# Nanobody recognition of a helix and its neighbouring loops on a bacterial N-acetyltransferase

A binder that covers nonpolar surface often covers nearby polar groups too, and must offer them something in place of the water they lose. This site, on a bacterial N-acetyltransferase domain-containing protein, poses that problem. A helix mixes leucines and alanines with glutamates, while its surroundings present prolines, arginines and exposed backbone.

Target sequence: MEIIRSCQTSDLAGLLELYAELRPHDATLPGPQAMECWQQLLNSPHTEIIVAEIDGRLASTCQLGLVPTLTNGGQPFGIIEHVVTSAPYRRQGLSRKVIEKALSLAWEMGCYKVMLLSGENRPEAHQLYEKIGFQSGIERGFVIKKPINSDPG

Starting nanobody (VHH, 121 residues): EVQLVESGGGVVQPGGSLRLSCAASGFTGDILIMHWYRQAAGIERELIARIISDGRPDYVDSVKGRFTISRDNSENTMYLQMNSLRAEDTGLYYCAALILDDETRSFEFYWGQGTLVTVSS

Computed backbone of the complex, before any changes:
Amino acid sequence: MEIIRSCQTSDLAGLLELYAELRPHDATLPGPQAMECWQQLLNSPHTEIIVAEIDGRLASTCQLGLVPTLTNGGQPFGIIEHVVTSAPYRRQGLSRKVIEKALSLAWEMGCYKVMLLSGENRPEAHQLYEKIGFQSGIERGFVIKKPINSDPG
Amino acid sequence: EVQLVESGGGVVQPGGSLRLSCAASGFTGDILIMHWYRQAAGIERELIARIISDGRPDYVDSVKGRFTISRDNSENTMYLQMNSLRAEDTGLYYCAALILDDETRSFEFYWGQGTLVTVSS
Repeated sequence: MEIIRSCQTSDLAGLLELYAELRPHDATLPGPQAMECWQQLLNSPHTEIIVAEIDGRLASTCQLGLVPTLTNGGQPFGIIEHVVTSAPYRRQGLSRKVIEKALSLAWEMGCYKVMLLSGENRPEAHQLYEKIGFQSGIERGFVIKKPINSDPG
Repeated sequence: EVQLVESGGGVVQPGGSLRLSCAASGFTGDILIMHWYRQAAGIERELIARIISDGRPDYVDSVKGRFTISRDNSENTMYLQMNSLRAEDTGLYYCAALILDDETRSFEFYWGQGTLVTVSS
């Protein structure tokens, strides 16, 4: 049975599995820190994590962030990150379904746009986003990452 | 300190077999799910099989029918029996585990160091 829904408190283990597939080079997040981050995500009014559940297992997810603003009539904008479908569940349209659910929530919450960034070497992902209705090439994305070993002061 | 140690990699001819092992130690609590990932040259590592504590496995299509994952909960050890090996199975094989830590009552995901499998004629 396939269910597309917002995440629940009990989803932490399944999300960690999905995120390990997405980011296999991340260092292990210690359990107390993981629980603290999880509580922040569950309690945030500006974050929605959408999951696809297949027969009780989490198969796909994306994360929607909402950014309030004083422009565009006070309408927020959304950002989608952390799109991943577990390898055994690929080619079943699950990424499309979780992203479409995230978009539905964003529109319901009054967003005037939703955007995402995708790595240059992800042509299958690019095709998916375009089929959903995202436009590429209308803006230019820029990314800066915190340097390793920066002194935070 | 949690450690996952893979073994059993090596060089084999196409059509041959290998059995990989992954032994887990250095934790308190339960290993909920154990996984095998594979990394071929020039691409990112990908999940190929996993097994939960009750013995139910999942596989990607490319290994179904050729690979069998199993676990021995009394030894905290997972195995991957690889049969009918092909050149495209060449790569670095990583064990991974999702552990429920008794002291923190939270989940932690750990990786092993990897074991190399080479399938060549």

All structures and outcomes described here are computed, and none comes from an experiment. Residues are numbered sequentially along each chain, not by an antibody scheme, and CDR1 to CDR3 are the binder's variable loops. Each variant makes one substitution in the binder and is compared with the incumbent, the best design so far.

## 1. Phe107 to Lys

Changing Phe107 to Lys in CDR3 gives a far poorer predicted binder. In the starting design the ring rests against Leu12 and Ala13 of the target helix, whereas the variant has no reliable placement. Lysine probably fails because it brings a charge to a nonpolar patch that cannot solvate it.

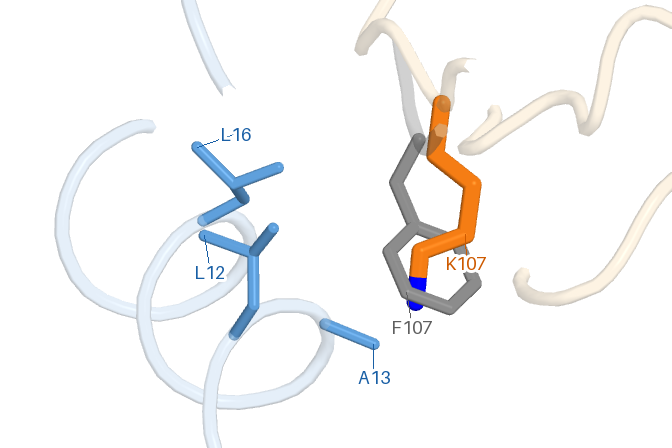
Phe107 to Lys, overlaid on the earlier pose, with the old side chain gray, the new one orange, and target Leu12, Ala13 and Leu16 blue. The close-ups each come from a single predicted structure, whose polar contacts are dashed; the text follows the consensus of the predictions, so the two can differ.

## 2. Thr104 to Asp

Thr104 to Asp, also in CDR3, is expected to hurt badly. Threonine lies against the target's Pro32, and with aspartate the binding geometry becomes uncertain. A proline ring offers a carboxylate no hydrogen-bond donor, so the cost of shedding water may go unpaid.

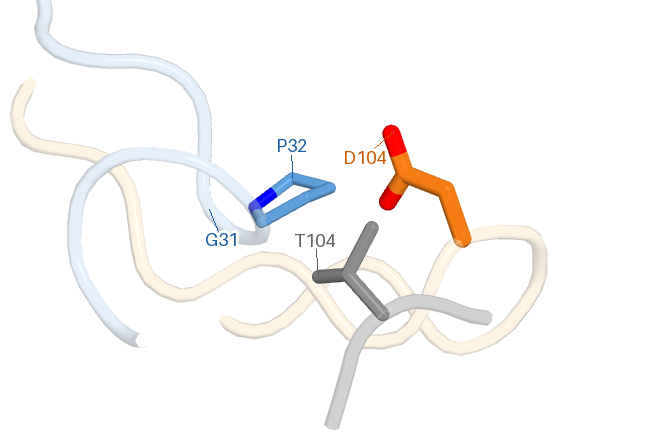
Thr104 to Asp, overlaid on the earlier pose beside target Gly31 and Pro32.

## 3. Arg50 to Leu

With Arg50 to Leu in CDR2, the nanobody is a much poorer predicted binder. The arginine forms a salt bridge with target Glu17, although it also sits near the like charge of target Arg57. Leucine removes both interactions, and no dependable complex emerges. Pairing with the acidic helix apparently outweighs the nearby repulsion.

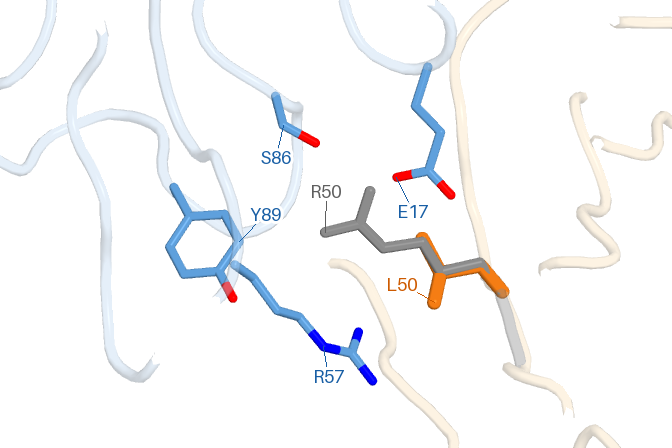
Arg50 to Leu, superimposed on the earlier pose among target Glu17, Arg57, Ser86 and Tyr89.

## 4. Asp58 to Glu

Asp58 to Glu in CDR2 yields a better predicted binder, which becomes the incumbent. Aspartate forms a salt bridge with target Arg57. Glutamate keeps it, lies against Arg57 and target Tyr89, and hydrogen-bonds to the tyrosine, presumably thanks to the reach of its extra methylene.

Other binder residues gain as well. Arg50 adds a salt bridge to target Glu21 and a hydrogen bond to target Ser86, while Leu98 meets target Glu17. The benefit may therefore be spread across the interface.

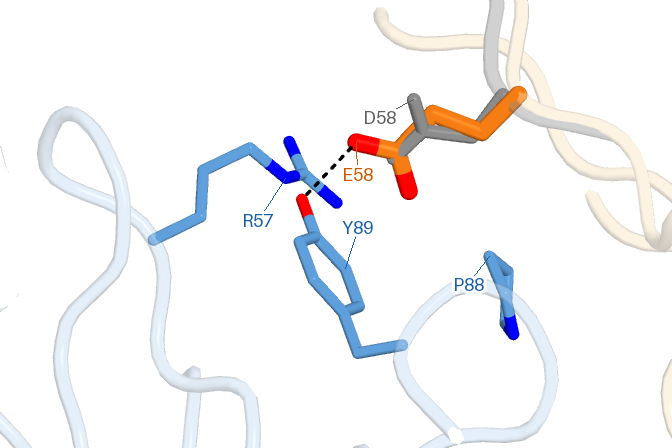
Asp58 to Glu, with target Arg57, Pro88 and Tyr89.

## 5. Phe109 to Gln

The CDR3 substitution Phe109 to Gln is expected to hurt severely. Phenylalanine covers target Ala20 while its backbone hydrogen-bonds to target Thr28. The variant cannot be positioned with confidence. Because glutamine could make the same backbone bond, loss of the nonpolar ring is the likelier cause.

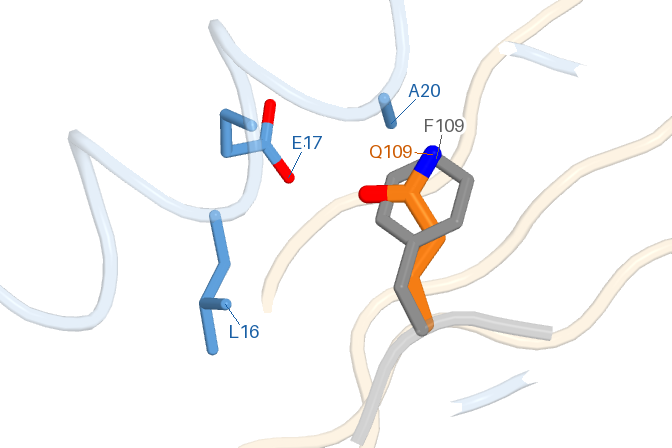
Phe109 to Gln, overlaid on the earlier pose near target Leu16, Glu17 and Ala20.

## 6. Arg105 to Leu

A far poorer predicted binder results from Arg105 to Leu. This CDR3 arginine has no persistent contact with the target, yet replacing it leaves the complex poorly defined. The contacts do not explain the result, though an effect on loop conformation is possible.

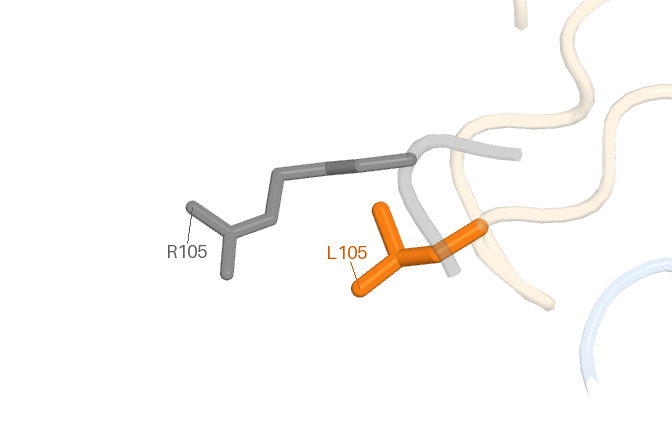
Arg105 to Leu, overlaid on the earlier pose, with no target residue close enough to draw.

## 7. Leu98 to Tyr

Leu98 to Tyr, near the start of CDR3, makes a much poorer predicted binder. In the incumbent, leucine fits against Ala13 and Glu17 of the target helix. The tyrosine variant finds no convincing orientation, perhaps because a long, rigid ring cannot occupy the same space.

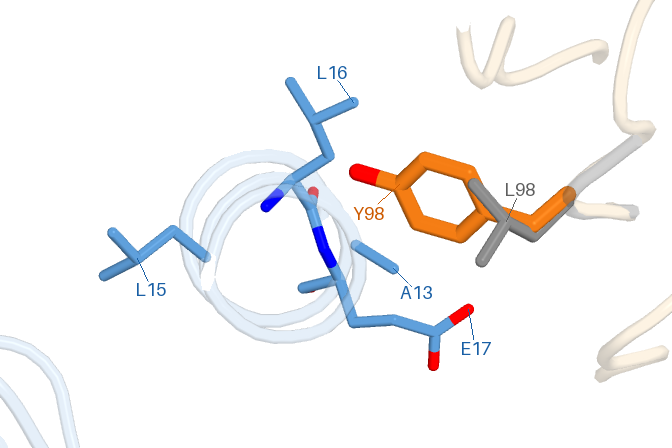
Leu98 to Tyr, superimposed on the earlier pose beside target Ala13, Leu15, Leu16 and Glu17.

## 8. Thr104 to Val

Thr104 to Val is expected to help, and it joins Glu58 in the incumbent. Valine keeps the contact with target Pro32 and extends it to Gly31. It has nearly the shape of threonine, with a methyl in place of the hydroxyl. Together with the aspartate result, this suggests that the position prefers a compact, nonpolar side chain.

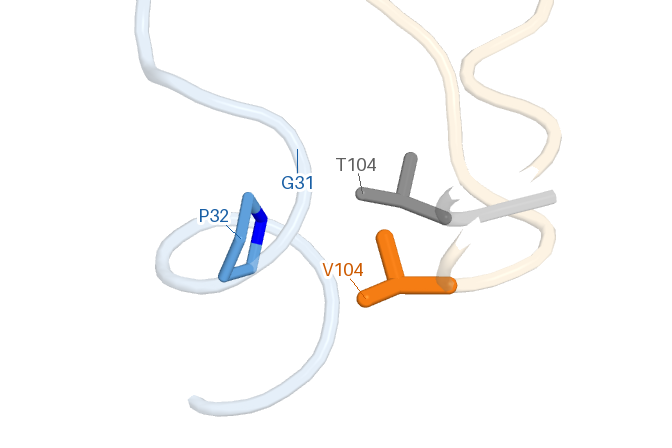
Thr104 to Val, with target Gly31 and Pro32.

## 9. Arg105 to Leu alongside Val104

Repeated with Val104 in place, Arg105 to Leu is again expected to hurt greatly. The arginine now grazes target Met35, and the variant once more lacks a trustworthy placement. So faint a contact hardly accounts for the loss, but the result holds with either neighbour at position 104.

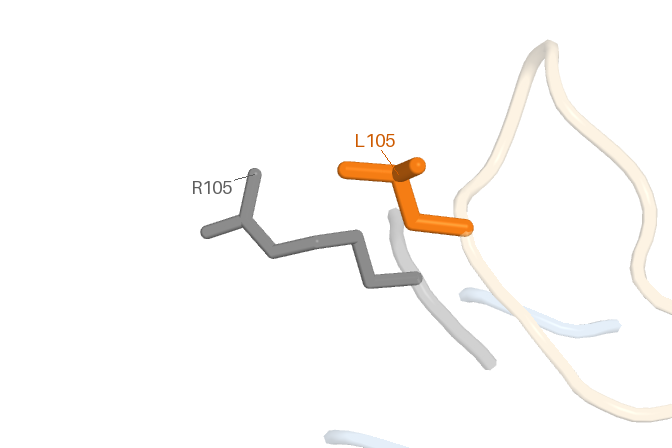
Arg105 to Leu, overlaid on the earlier pose, with no target residue near enough to show.

## 10. Phe109 to Met

The variant carrying Phe109 to Met is a far poorer predicted binder. The incumbent's ring touches target Glu17 and Ala20, and its backbone still bonds to target Thr28. With methionine, the arrangement is uncertain. Since both glutamine and this flexible, nonpolar chain fail, the position seems to need the flat bulk of the ring.

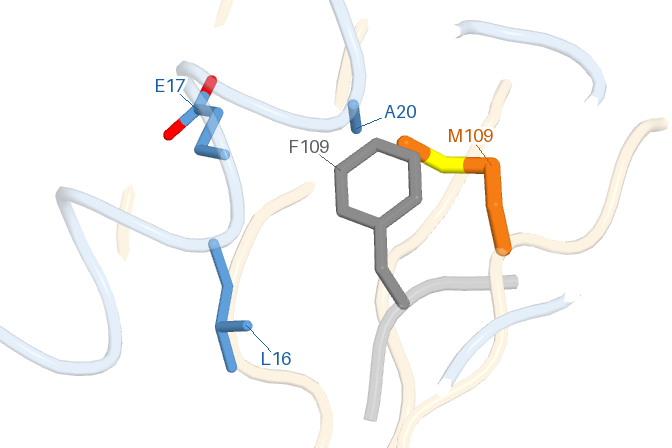
Phe109 to Met, with target Leu16, Glu17 and Ala20.

## 11. Ser106 to Phe

Ser106 to Phe in CDR3 gives a poorer predicted binder. Serine sits against target Gly31 and Met35 and hydrogen-bonds to the Gly31 backbone. Phenylalanine touches both residues and adds target Pro32, but forfeits the bond.

Elsewhere in the binder, Leu98 gains target Leu16, Val104 loses target Gly31 and Pro32, and Glu108 loses target Pro30. The large ring appears to win its contacts by displacing its neighbours.

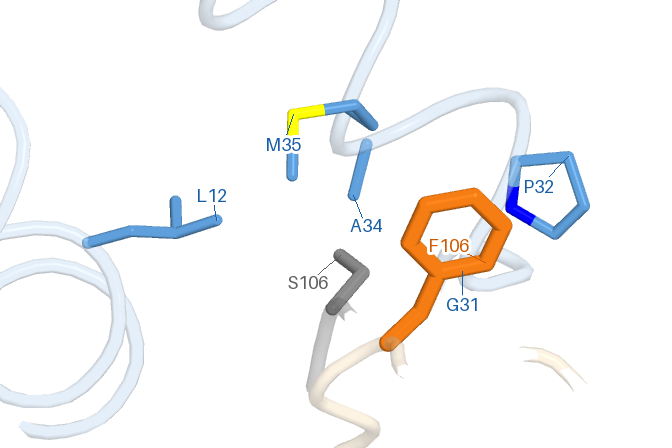
Ser106 to Phe, with target Leu12, Gly31, Pro32, Ala34 and Met35.

## 12. Asp101 to His

Changing Asp101 to His in CDR3 is expected to hurt. Aspartate leans on target Gly31, whereas histidine keeps no regular contact with the target. That loss may explain the decline, although the change in size and charge could also alter the loop.

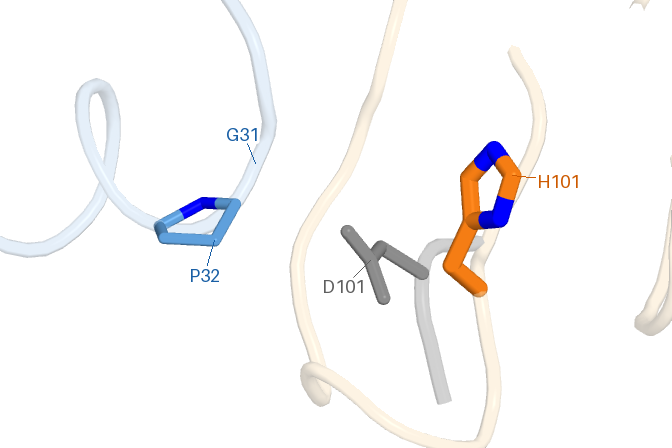
Asp101 to His, with target Gly31 and Pro32.

## 13. Ile33 to Glu

In CDR1, Ile33 to Glu produces a much poorer predicted binder. Isoleucine lies against target Glu17, and the variant has no well-defined position on the target. Repulsion is the plausible cause, since the substitution would put one carboxylate beside another.

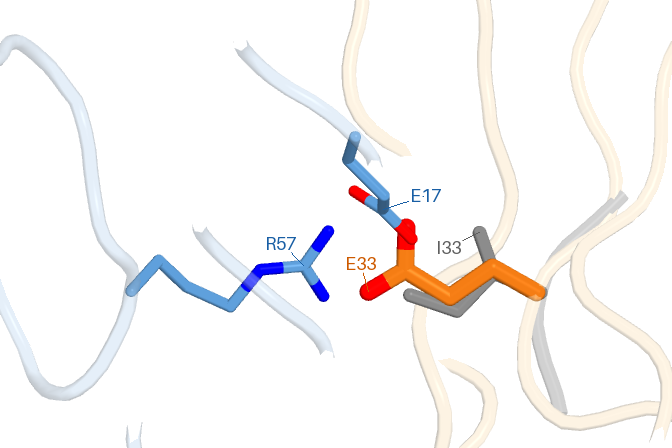
Ile33 to Glu, overlaid on the earlier pose near target Glu17 and Arg57.

## 14. Ser106 to Lys

Ser106 to Lys is expected to hurt severely. Serine's fit against target Gly31 and Met35 gives way to a complex too uncertain to interpret. Both lysine and phenylalanine are much larger than serine and lack its hydroxyl, which suggests a need for a small side chain that can bond to the Gly31 backbone at close range.

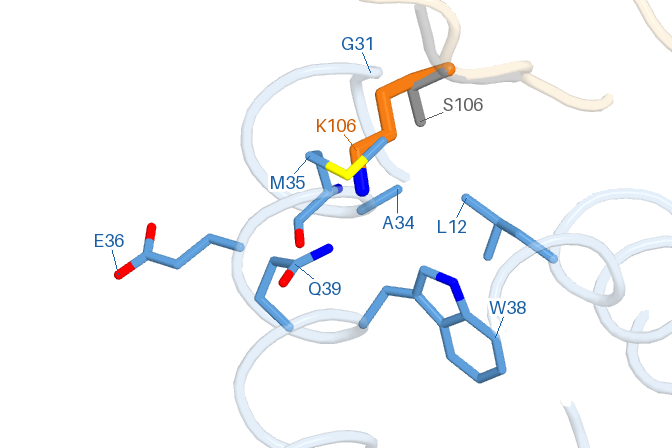
Ser106 to Lys, superimposed on the earlier pose among target residues including Leu12, Gly31, Met35 and Trp38.

## 15. Phe107 to Leu

Phe107 to Leu leaves the nanobody a far poorer predicted binder. The ring's contact with target Leu12 and Ala13 has no reliable counterpart in the variant. Leucine is nonpolar, so charge alone is unlikely to explain the earlier lysine result. Both outcomes point to the size and shape of the aromatic ring.

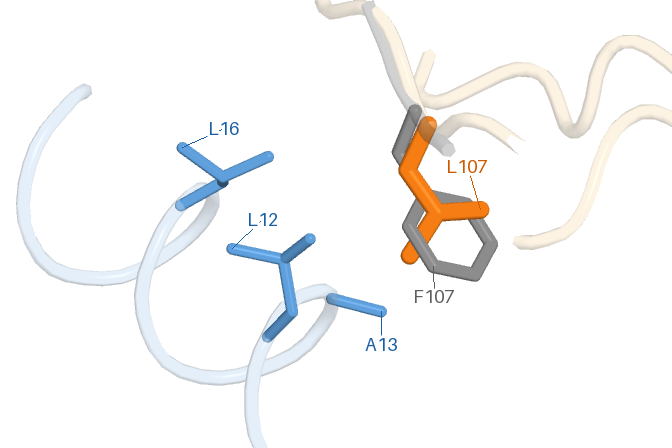
Phe107 to Leu, with target Leu12, Ala13 and Leu16.

## 16. Leu98 to His

The substitution Leu98 to His is expected to hurt badly. Leucine contacts target Ala13 and Glu17, while the histidine variant settles into no clear binding mode. Histidine is smaller than tyrosine, but it too is flat and partly polar, and probably a poor match for this spot.

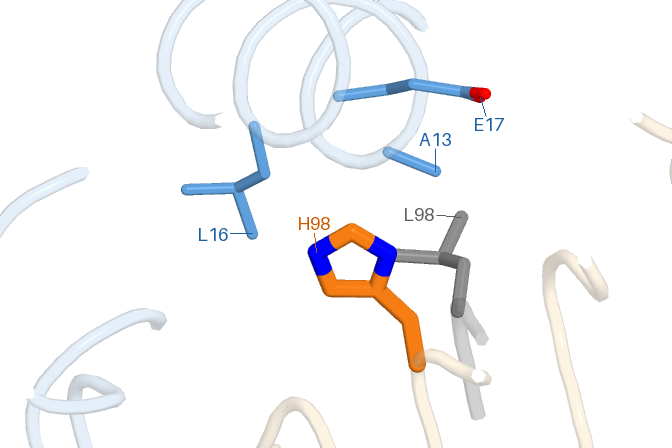
Leu98 to His, with target Ala13, Leu16 and Glu17.

## 17. Leu98 to Ile

With Leu98 to Ile, the design is a far poorer predicted binder. The fit against target Ala13 and Glu17 again gives way to an uncertain complex. Isoleucine matches leucine in size and nonpolar character but branches closer to the backbone. Taken with tyrosine and histidine, it implies that exact shape matters, either for meeting the helix or for supporting CDR3.

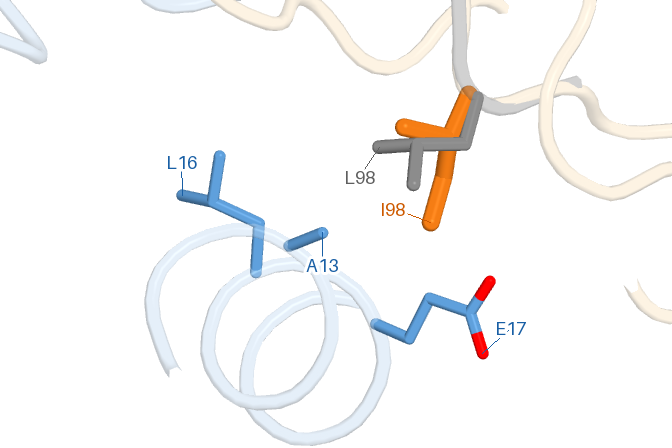
Leu98 to Ile, overlaid on the earlier pose beside target Ala13, Leu16 and Glu17.

## 18. Ile33 to Thr

Ile33 to Thr gives a better predicted binder and is carried forward. Threonine preserves the contact with target Glu17 and adds a hydrogen bond to it, while binder Leu98 gains target Leu16.

In exchange, Glu17 loses its hydrogen bond with binder His35 and its salt bridge with binder Arg50. A small, neutral donor at position 33 seems to suit the carboxylate well enough to offset these losses, in keeping with the failure of a negative charge there.

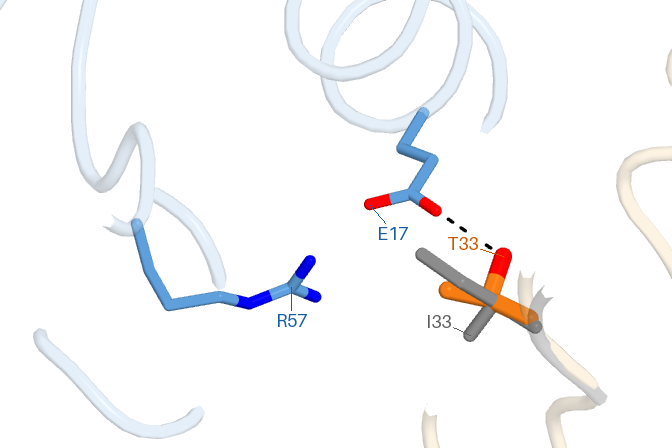
Ile33 to Thr, with target Glu17 and Arg57.

## The final design

The best design of the series combines Ile33 to Thr, Asp58 to Glu and Thr104 to Val. It is a far better predicted binder than the start, and its interface is modelled with confidence.

Final sequence: EVQLVESGGGVVQPGGSLRLSCAASGFTGDILTMHWYRQAAGIERELIARIISDGRPEYVDSVKGRFTISRDNSENTMYLQMNSLRAEDTGLYYCAALILDDEVRSFEFYWGQGTLVTVSS

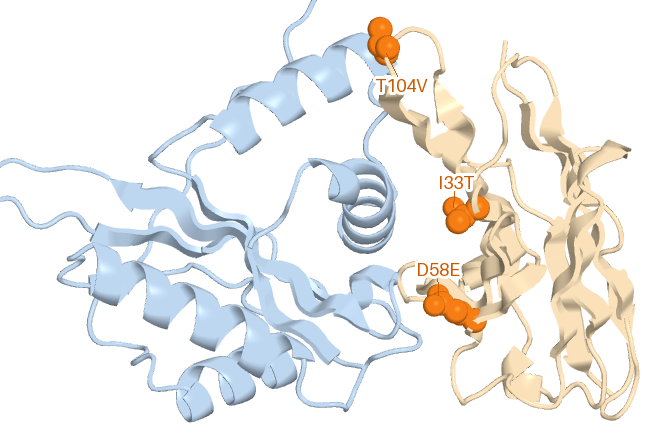
The whole final complex, with the target pale blue, the binder pale orange and the side chains that differ from the start as orange spheres.

## What this target wants from a binder

Along the nonpolar part of the target helix, the predictions favor specific shapes in CDR3: Phe107 against target Leu12 and Ala13, Leu98 against Ala13, Leu16 and Glu17, and Phe109 against Glu17 and Ala20. Around target Gly31 and Pro32 they favor compact side chains, namely a nonpolar Val104, a hydrogen-bonding Ser106 and Asp101.

The target's charged groups are best met by complementary partners of suitable length. Binder Thr33 hydrogen-bonds to target Glu17, Arg50 engages target Glu21 and Ser86, and Glu58 reaches target Arg57 and Tyr89. Other modelled contacts remain untested by substitution, including those of binder Glu108 with the target's Gly31 backbone, framework Trp111 with its Pro24 backbone, and framework Glu46 with its Arg90.

The predictions disfavor acidic side chains at binder positions 33 and 104, bulk at 106, histidine at 101 and leucine in place of Arg50. They also disfavor every replacement tried at 98, 107 and 109, even the nonpolar ones. Finally, they favor keeping Arg105, a reminder that a residue with almost no target contact is not necessarily free to change.